Mutating a nanobody against a peptidyl-prolyl cis-trans isomerase

The starting design is a 121-residue nanobody modeled against a peptidyl-prolyl cis-trans isomerase from the Patescibacteria group. All structures and binding effects here are computed, and none has been tested experimentally.

Target: MEAITDGQFDELKSEPIIPSSLGIEILVPGSGEAVKIGDRVKVNYSGSFLDGEEFDSNWNKGNPFIFPGGAGYVIKGWDFGLIGMRVGEKRKLTVPPELGYGVTGTPGGLIPPNATLVFEVELLGINNQ

Starting binder: QVQLVESGGGLVQAGGSLRLSCAASGFSLSTYNGHWYRQAPGKEREWVAAIPSGDGITHYADSVKGRFTISRDNAKNTVYLQMNSLKPEDTAVYYCNVVKVTDGIGFEEYWGQGTQVTVSS

Predicted structure:
Amino acid sequence: MEAITDGQFDELKSEPIIPSSLGIEILVPGSGEAVKIGDRVKVNYSGSFLDGEEFDSNWNKGNPFIFPGGAGYVIKGWDFGLIGMRVGEKRKLTVPPELGYGVTGTPGGLIPPNATLVFEVELLGINNQ
Amino acid sequence: QVQLVESGGGLVQAGGSLRLSCAASGFSLSTYNGHWYRQAPGKEREWVAAIPSGDGITHYADSVKGRFTISRDNAKNTVYLQMNSLKPEDTAVYYCNVVKVTDGIGFEEYWGQGTQVTVSS
Repeated sequence: MEAITDGQFDELKSEPIIPSSLGIEILVPGSGEAVKIGDRVKVNYSGSFLDGEEFDSNWNKGNPFIFPGGAGYVIKGWDFGLIGMRVGEKRKLTVPPELGYGVTGTPGGLIPPNATLVFEVELLGINNQ
Repeated sequence: QVQLVESGGGLVQAGGSLRLSCAASGFSLSTYNGHWYRQAPGKEREWVAAIPSGDGITHYADSVKGRFTISRDNAKNTVYLQMNSLKPEDTAVYYCNVVKVTDGIGFEEYWGQGTQVTVSS
């Protein structure tokens, strides 16, 4: 199994189908290798509600957010929405509640129940393993 | 006090199987996503597998797909890694990591101390 090339078995992998409810728009294209599940990604981002009010951002703070992509370290909308990004790429993600914080929102109340969230995410780097 | 404790490591021949356990105490795993990592001598720690806290699919690194299975038992407050068809390349210290998404895009996490797996050829 491990000797078989990716090209022949990509469709046979049990990888998730990206939900149609997740809005993905490429704002700036990137180049190089695409993010795979488990890659350590380095990102800048901003998150806002549908009315444009920002609730979170690390933009211009000099502190990129680093985590394994697609691996449950972030909300499902990011787990799905960052796969396939290439370094330098910026995406706008429109995340419905079922791919965000759901019917409950967050314990601290920053994200209310049933919120649709809008993110801009810039991929700054992918760590090789 | 909050703890994650891995167990089940050991010496096994190539082709063999081991089951790792990661038991939590002092907090409930039910709202945490579970992960296994491993670190071989001289290498950086690498992600191995993930299991969501709720409904969702498990994920695996390409190097272990089809051989390893992550699972959880919330009643026992434990995450497991079933490792089959072990290879010498799987030799590493295996670490349990659990993650809870918080307000904003941040997360809260705990790590275990690791358990050694040695696969002899």

Numbering runs sequentially along each chain rather than following an antibody scheme. Residues belong to the binder unless marked as the target's.

N33, H35, Y37, N97, V99 and V101 gather around the target loop A71 to V74, while W47 and H59 rest on target I37. In CDR3, I105 reaches into a hydrophobic pocket of target Y45, F65, I75, W78 and F119. Each candidate is made from and compared with the baseline, the best design so far.

N33 hydrogen-bonds to target G72, T102 grazes target Y101, and F107 lies against target F65 and Y73. Does N33L/T102S/F107I strengthen, weaken or preserve binding?

Prediction: Weakens it greatly. No reliable pose emerges. Losing the hydrogen bond or the aromatic ring may be responsible.

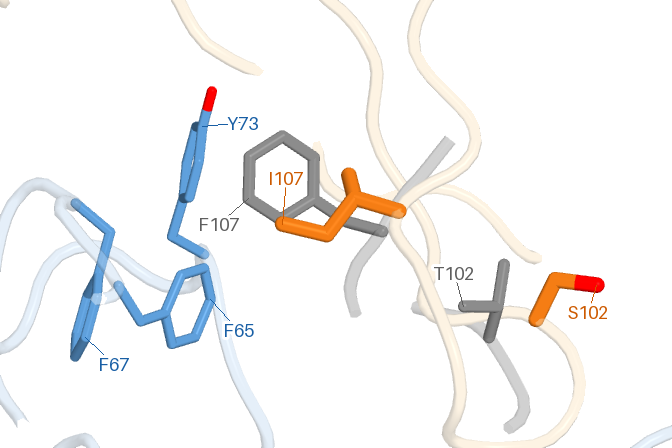
F107I and T102S near target F65, F67 and Y73, with old side chains gray, new ones orange and target residues blue. These views use one predicted model apiece and draw its polar contacts as dashes; the text follows the consensus of the predictions, so the two can differ.

H35 hydrogen-bonds to the backbone of target A71, I57 brushes target S14, and H59 touches target I37. Is H35M/I57H/H59F a good or bad idea for binding?

Prediction: Bad idea; binding drops sharply. Placement becomes uncertain, perhaps partly because methionine cannot reproduce histidine's hydrogen bond.

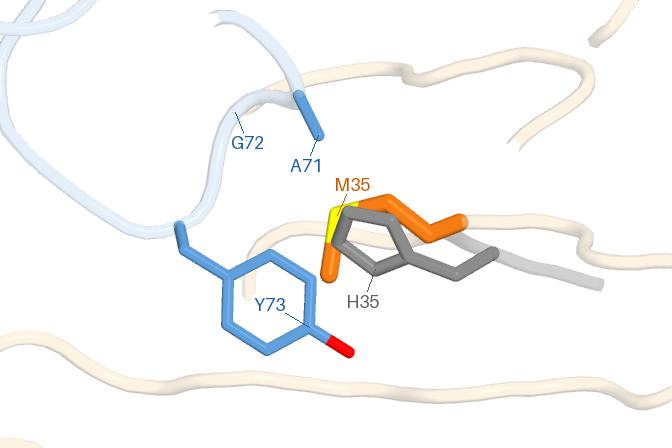
H35M beside target A71, G72 and Y73.

N97 hydrogen-bonds to target Y73, while D55 and T102 skim target K76 and Y101, respectively. Does D55N/N97F/T102I make the binder stickier?

Prediction: No, far less sticky. The candidate has no dependable pose. Phenylalanine may crowd target Y73 while depriving it of a polar partner.

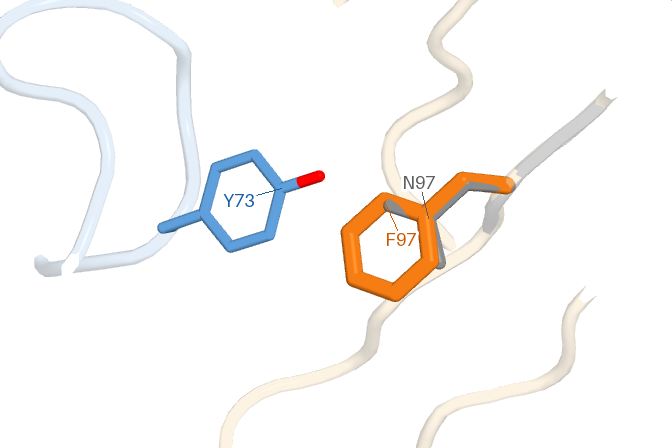
N97F beside target Y73, overlaid on the baseline pose.

G56 has no steady contact, the G104 backbone hydrogen-bonds to target Y101, and I105 occupies the pocket. Is binding with G56D/G104L/I105T stronger or weaker?

Prediction: Stronger. This becomes the baseline. The pose shifts, and L104 keeps the backbone bond while meeting target Y45, D56, W78 and F119. The smaller T105 retains target Y45 and F65, and binder D56 finds no steady partner. D103 gains a backbone bond to target Y101 but stops packing against target T106, and F107 leaves target F65. Leucine plausibly suits the aromatic pocket, filling it from a position that previously had no side chain.

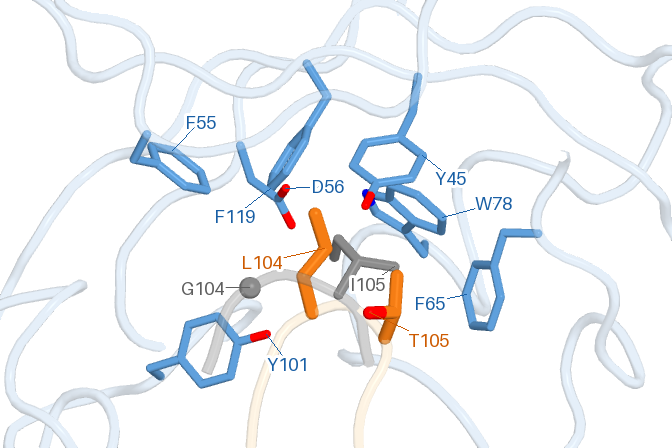
G104L/I105T among target Y45, F65, W78, Y101 and F119.

H59 contacts target I37, V101 target Y73 and V74, and T105 target Y45 and F65. Would H59E/V101N/T105Y be worth keeping?

Prediction: No, binding declines steeply. No trustworthy arrangement appears. Glutamate and asparagine may suit these nonpolar contacts poorly, and tyrosine may be too large beside L104.

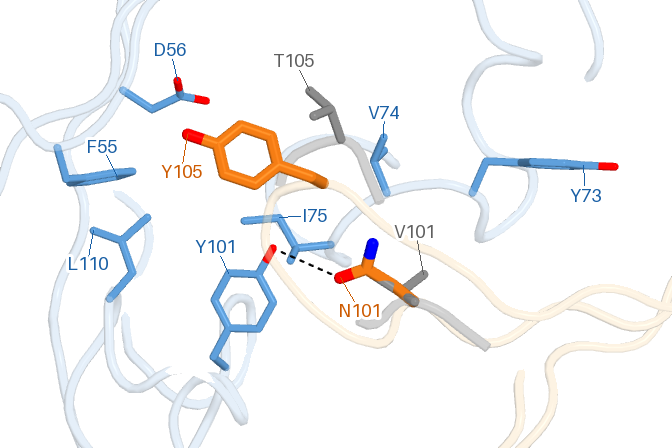
V101N and T105Y near target F55, Y73, V74 and Y101.

D55 now forms a salt bridge with target K76, V101 rests on target Y73 and V74, and T102 grazes target Y101, T106 and P107. Does D55G/V101E/T102N strengthen binding?

Prediction: No, binding gets much weaker. The pose is unresolved. Likely costs are the missing salt bridge and a charge placed against a hydrophobic patch.

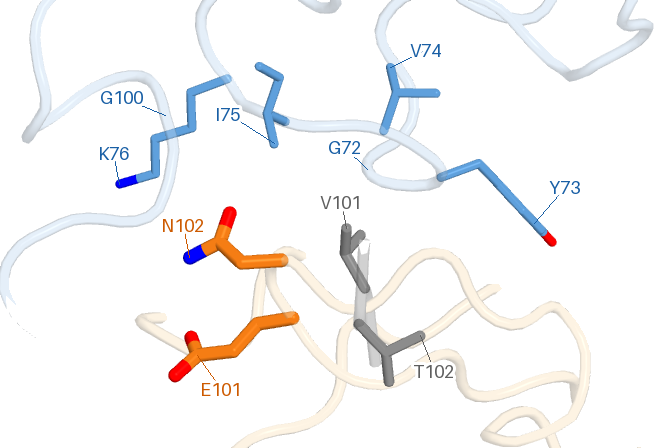
V101E and T102N near target Y73, V74 and K76, overlaid on the baseline pose.

H59 leans on target I37, and T102 lightly touches target P107 and its surroundings. Does H59W/T102S strengthen, weaken or preserve binding?

Prediction: Weakens it severely. No convincing pose results. Tryptophan may be too bulky here, though a cost from serine cannot be excluded.

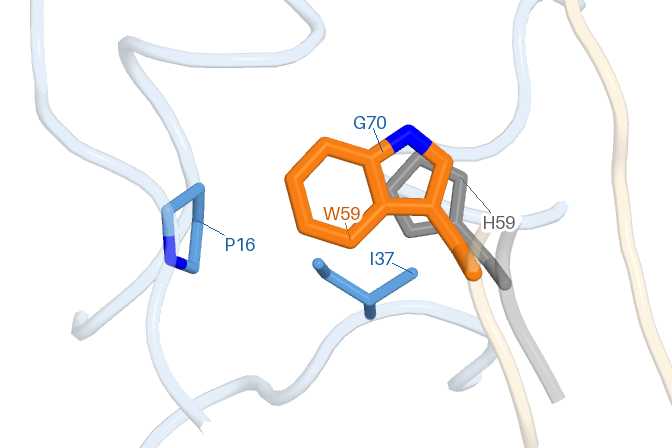
H59W near target P16, I37 and G70.

V101 meets target Y73 and V74, and L104 fills the pocket. Is V101H/L104G a good or bad idea for binding?

Prediction: Bad idea; binding drops. In a shifted pose, H101 hydrogen-bonds to target G72, Y73 and Y101. E109 engages target Y73, but H35 and Y37 lose their hold on it. G104 keeps only its backbone bond, and D103 loses its own. The new bonds apparently cannot offset these losses and the vacated pocket.

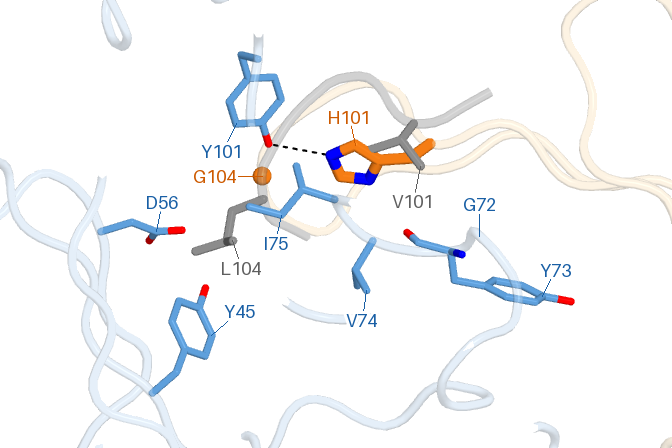
V101H/L104G among target Y45, G72, Y73 and Y101.

S28 has no steady partner, whereas V101 touches target Y73 and V74 and L104 sits in the pocket. Does S28T/V101H/L104G make the binder stickier?

Prediction: No, far less sticky. Its position cannot be assigned confidently. Only S28T separates it from the previous candidate, and the contacts do not explain the larger drop.

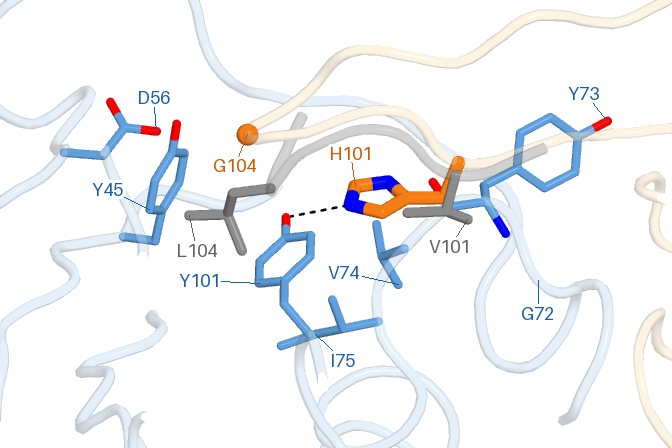
L104G and V101H near target Y45, D56, Y73 and V74.

T102 brushes target P107, L104 reaches target W78 and F119, and T105 touches target Y45 and F65. Is binding with T102G/L104Y/T105I stronger or weaker?

Prediction: Much weaker. No clear pose is found. Two enlarged side chains may overfill the pocket, while glycine may loosen the loop.

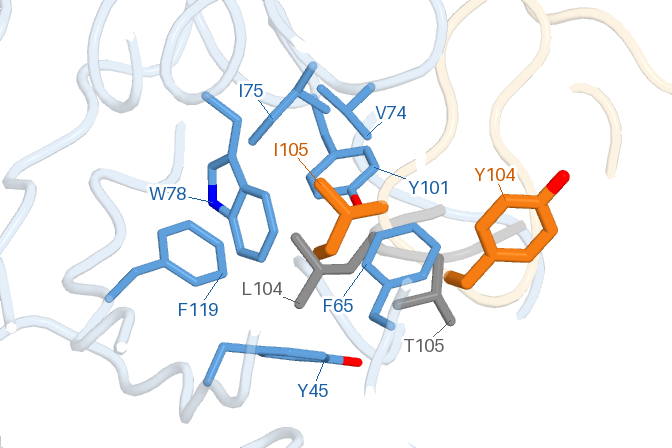
L104Y and T105I among target Y45, F65, W78 and F119.

A50 just reaches target A71, and F107 rests against target Y73. Would A50R/F107V be worth keeping?

Prediction: No, binding declines heavily. The docking is uncertain. A long, charged arginine may not fit alanine's space, and valine gives up ring-to-ring packing.

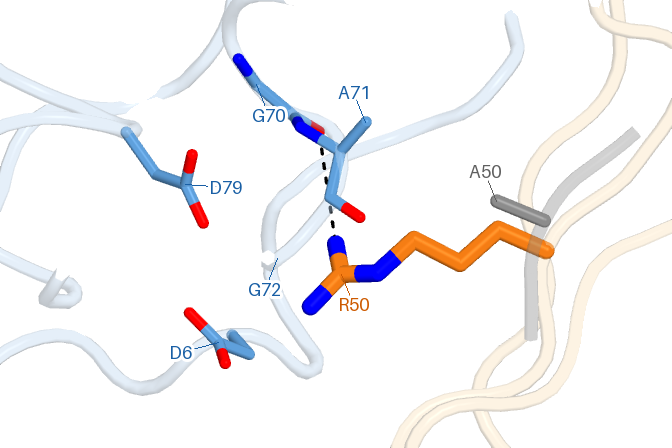
A50R near target D6, A71 and D79.

I57 has no steady contact, T102 skims target P107, and the D103 backbone bonds to target Y101. Does I57T/T102D/D103I strengthen binding?

Prediction: No, binding gets far weaker. There is no reliable pose. Aspartate may be unwelcome beside the nonpolar proline, or branched isoleucine at 103 may distort the loop.

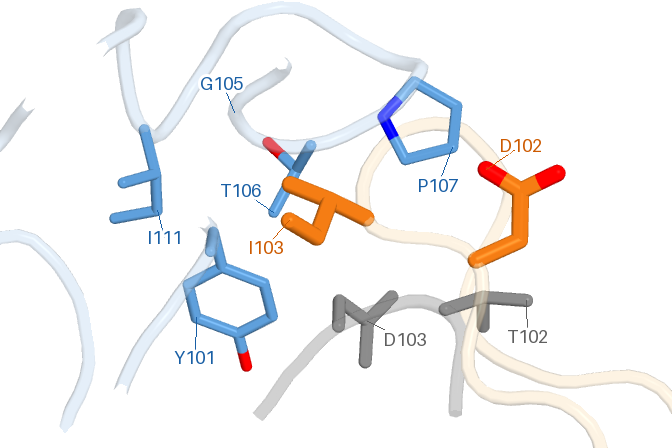
T102D and D103I near target Y101, T106 and P107, overlaid on the baseline pose.

L104 fills the pocket and bonds through its backbone to target Y101, while F107 contacts target Y73. Does L104P/F107L strengthen, weaken or preserve binding?

Prediction: Weakens it greatly. Placement is doubtful. Proline restricts the backbone and lacks an amide hydrogen, which could break that bond, and the ring at 107 is again lost.

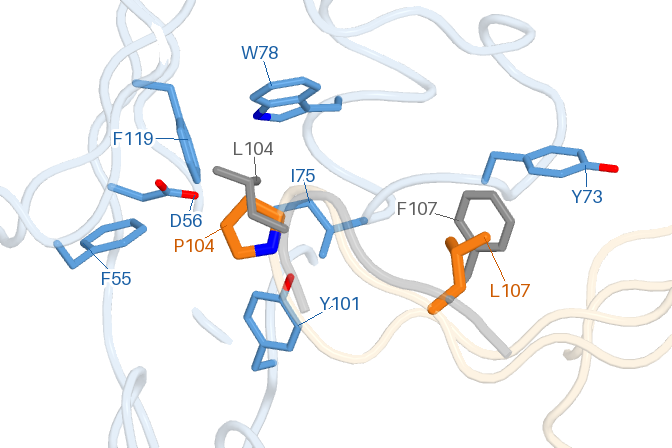
L104P/F107L among target Y73, W78, Y101 and F119.

D55 pairs with target K76, and T102 grazes target Y101, T106 and P107. Is D55N/T102P a good or bad idea for binding?

Prediction: Bad idea; binding falls steeply. No dependable arrangement emerges. Neutralizing D55 removes the salt bridge, and proline may bend CDR3 unfavorably.

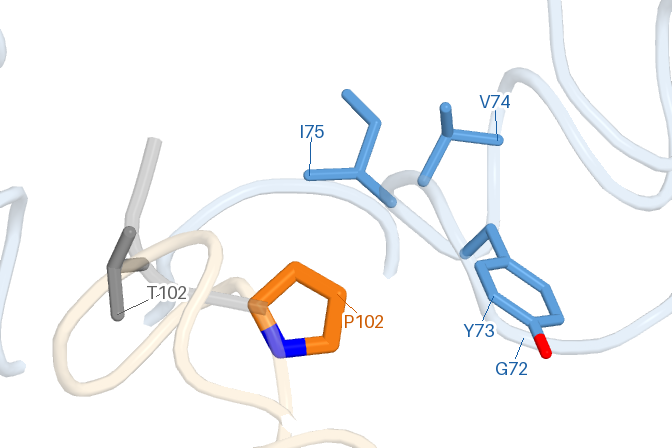
T102P near target G72 to I75, overlaid on the baseline pose.

L104 reaches target W78 and F119, while T105 lies against target Y45 and F65. Does L104G/T105I make the binder stickier?

Prediction: No, less sticky. The pose shifts, I105 reclaims the pocket, and D103 loses its backbone bond to target Y101. This is the starting design plus G56D, so the comparison supports the L104 and T105 pair as a source of the earlier gain.

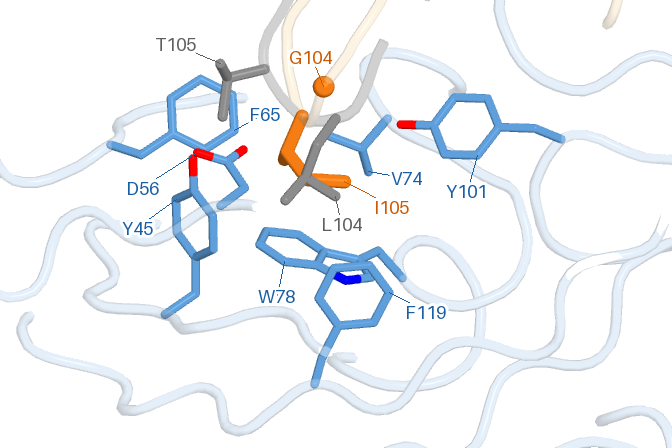
L104G/T105I among target Y45, F65, W78 and F119.

I57 lacks a steady partner, and T105 touches target Y45 and F65. Is binding with I57T/T105I stronger or weaker?

Prediction: Far weaker. The pose is unresolved. L104 and I105 each occupy the pocket in other designs, so together they may compete for it, although I57T could also contribute.

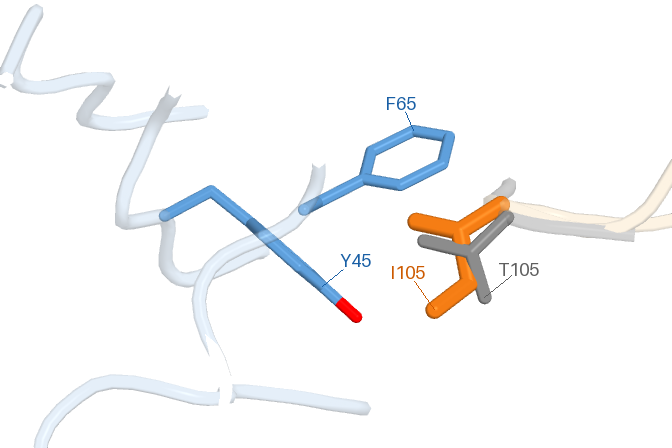
T105I beside target Y45 and F65.

P52 makes no steady contact, and T102 only brushes target Y101, T106 and P107. Would P52I/T102I be worth keeping?

Prediction: Yes, binding improves greatly. This becomes the baseline. I102 settles against target P107, and I52 lightly touches target A71 and G72. Isoleucine probably matches the target's nonpolar proline ring better than threonine does, and replacing P52 may relax CDR2. Neither mutation is tested alone.

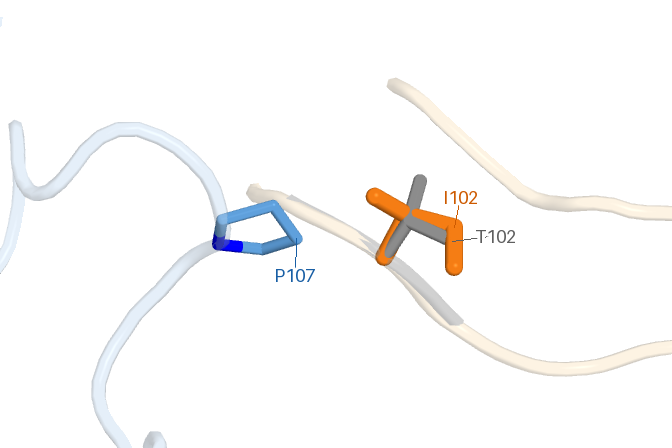
T102I beside target P107.

N33 hydrogen-bonds to target G72, S53 has no steady contact, and V101 rests on target Y73 and V74. Does N33S/S53A/V101I strengthen binding?

Prediction: No, binding stays about the same. The baseline is unchanged. S33 merely grazes target G72, A53 stays free, and I101 keeps valine's partners. Closer packing of I52 against target A71 may offset the lost hydrogen bond.

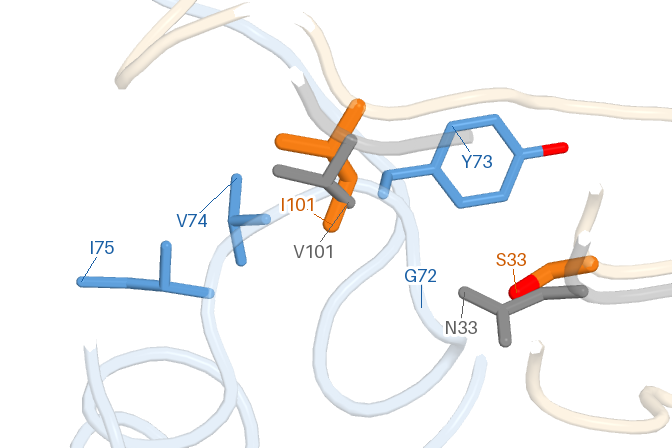
N33S and V101I near target G72, Y73 and V74.

The best design carries G56D/G104L/I105T and P52I/T102I. It is predicted to bind far better than the start, with moderate confidence in its modeled interface.

Final binder: QVQLVESGGGLVQAGGSLRLSCAASGFSLSTYNGHWYRQAPGKEREWVAAIISGDDITHYADSVKGRFTISRDNAKNTVYLQMNSLKPEDTAVYYCNVVKVIDLTGFEEYWGQGTQVTVSS

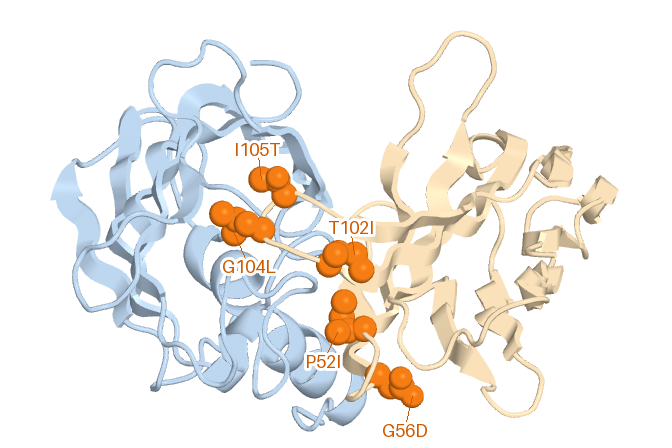
The final complex, with the target pale blue, the binder pale orange and the mutated side chains as orange spheres.

The predictions favor one aliphatic side chain in the target's aromatic pocket, best supplied by L104 with the smaller T105 alongside, and backbone bonds from 103 and 104 to target Y101. They also favor isoleucine at 102, against target P107, together with isoleucine at 52. Around target A71 to V74, the preferred designs keep hydrogen bonds from H35, Y37 and N97, aliphatic packing from V99 and from valine or isoleucine at 101, and aromatic F107. Acidic D55 faces target K76, and W47 and H59 cover target I37.

The predictions disfavor emptying or crowding the pocket, polar residues at 101, proline at 102 or 104, bulk at 50, and replacing H35, D55, H59, N97 or F107. These cautions are inferences, since every candidate combines mutations.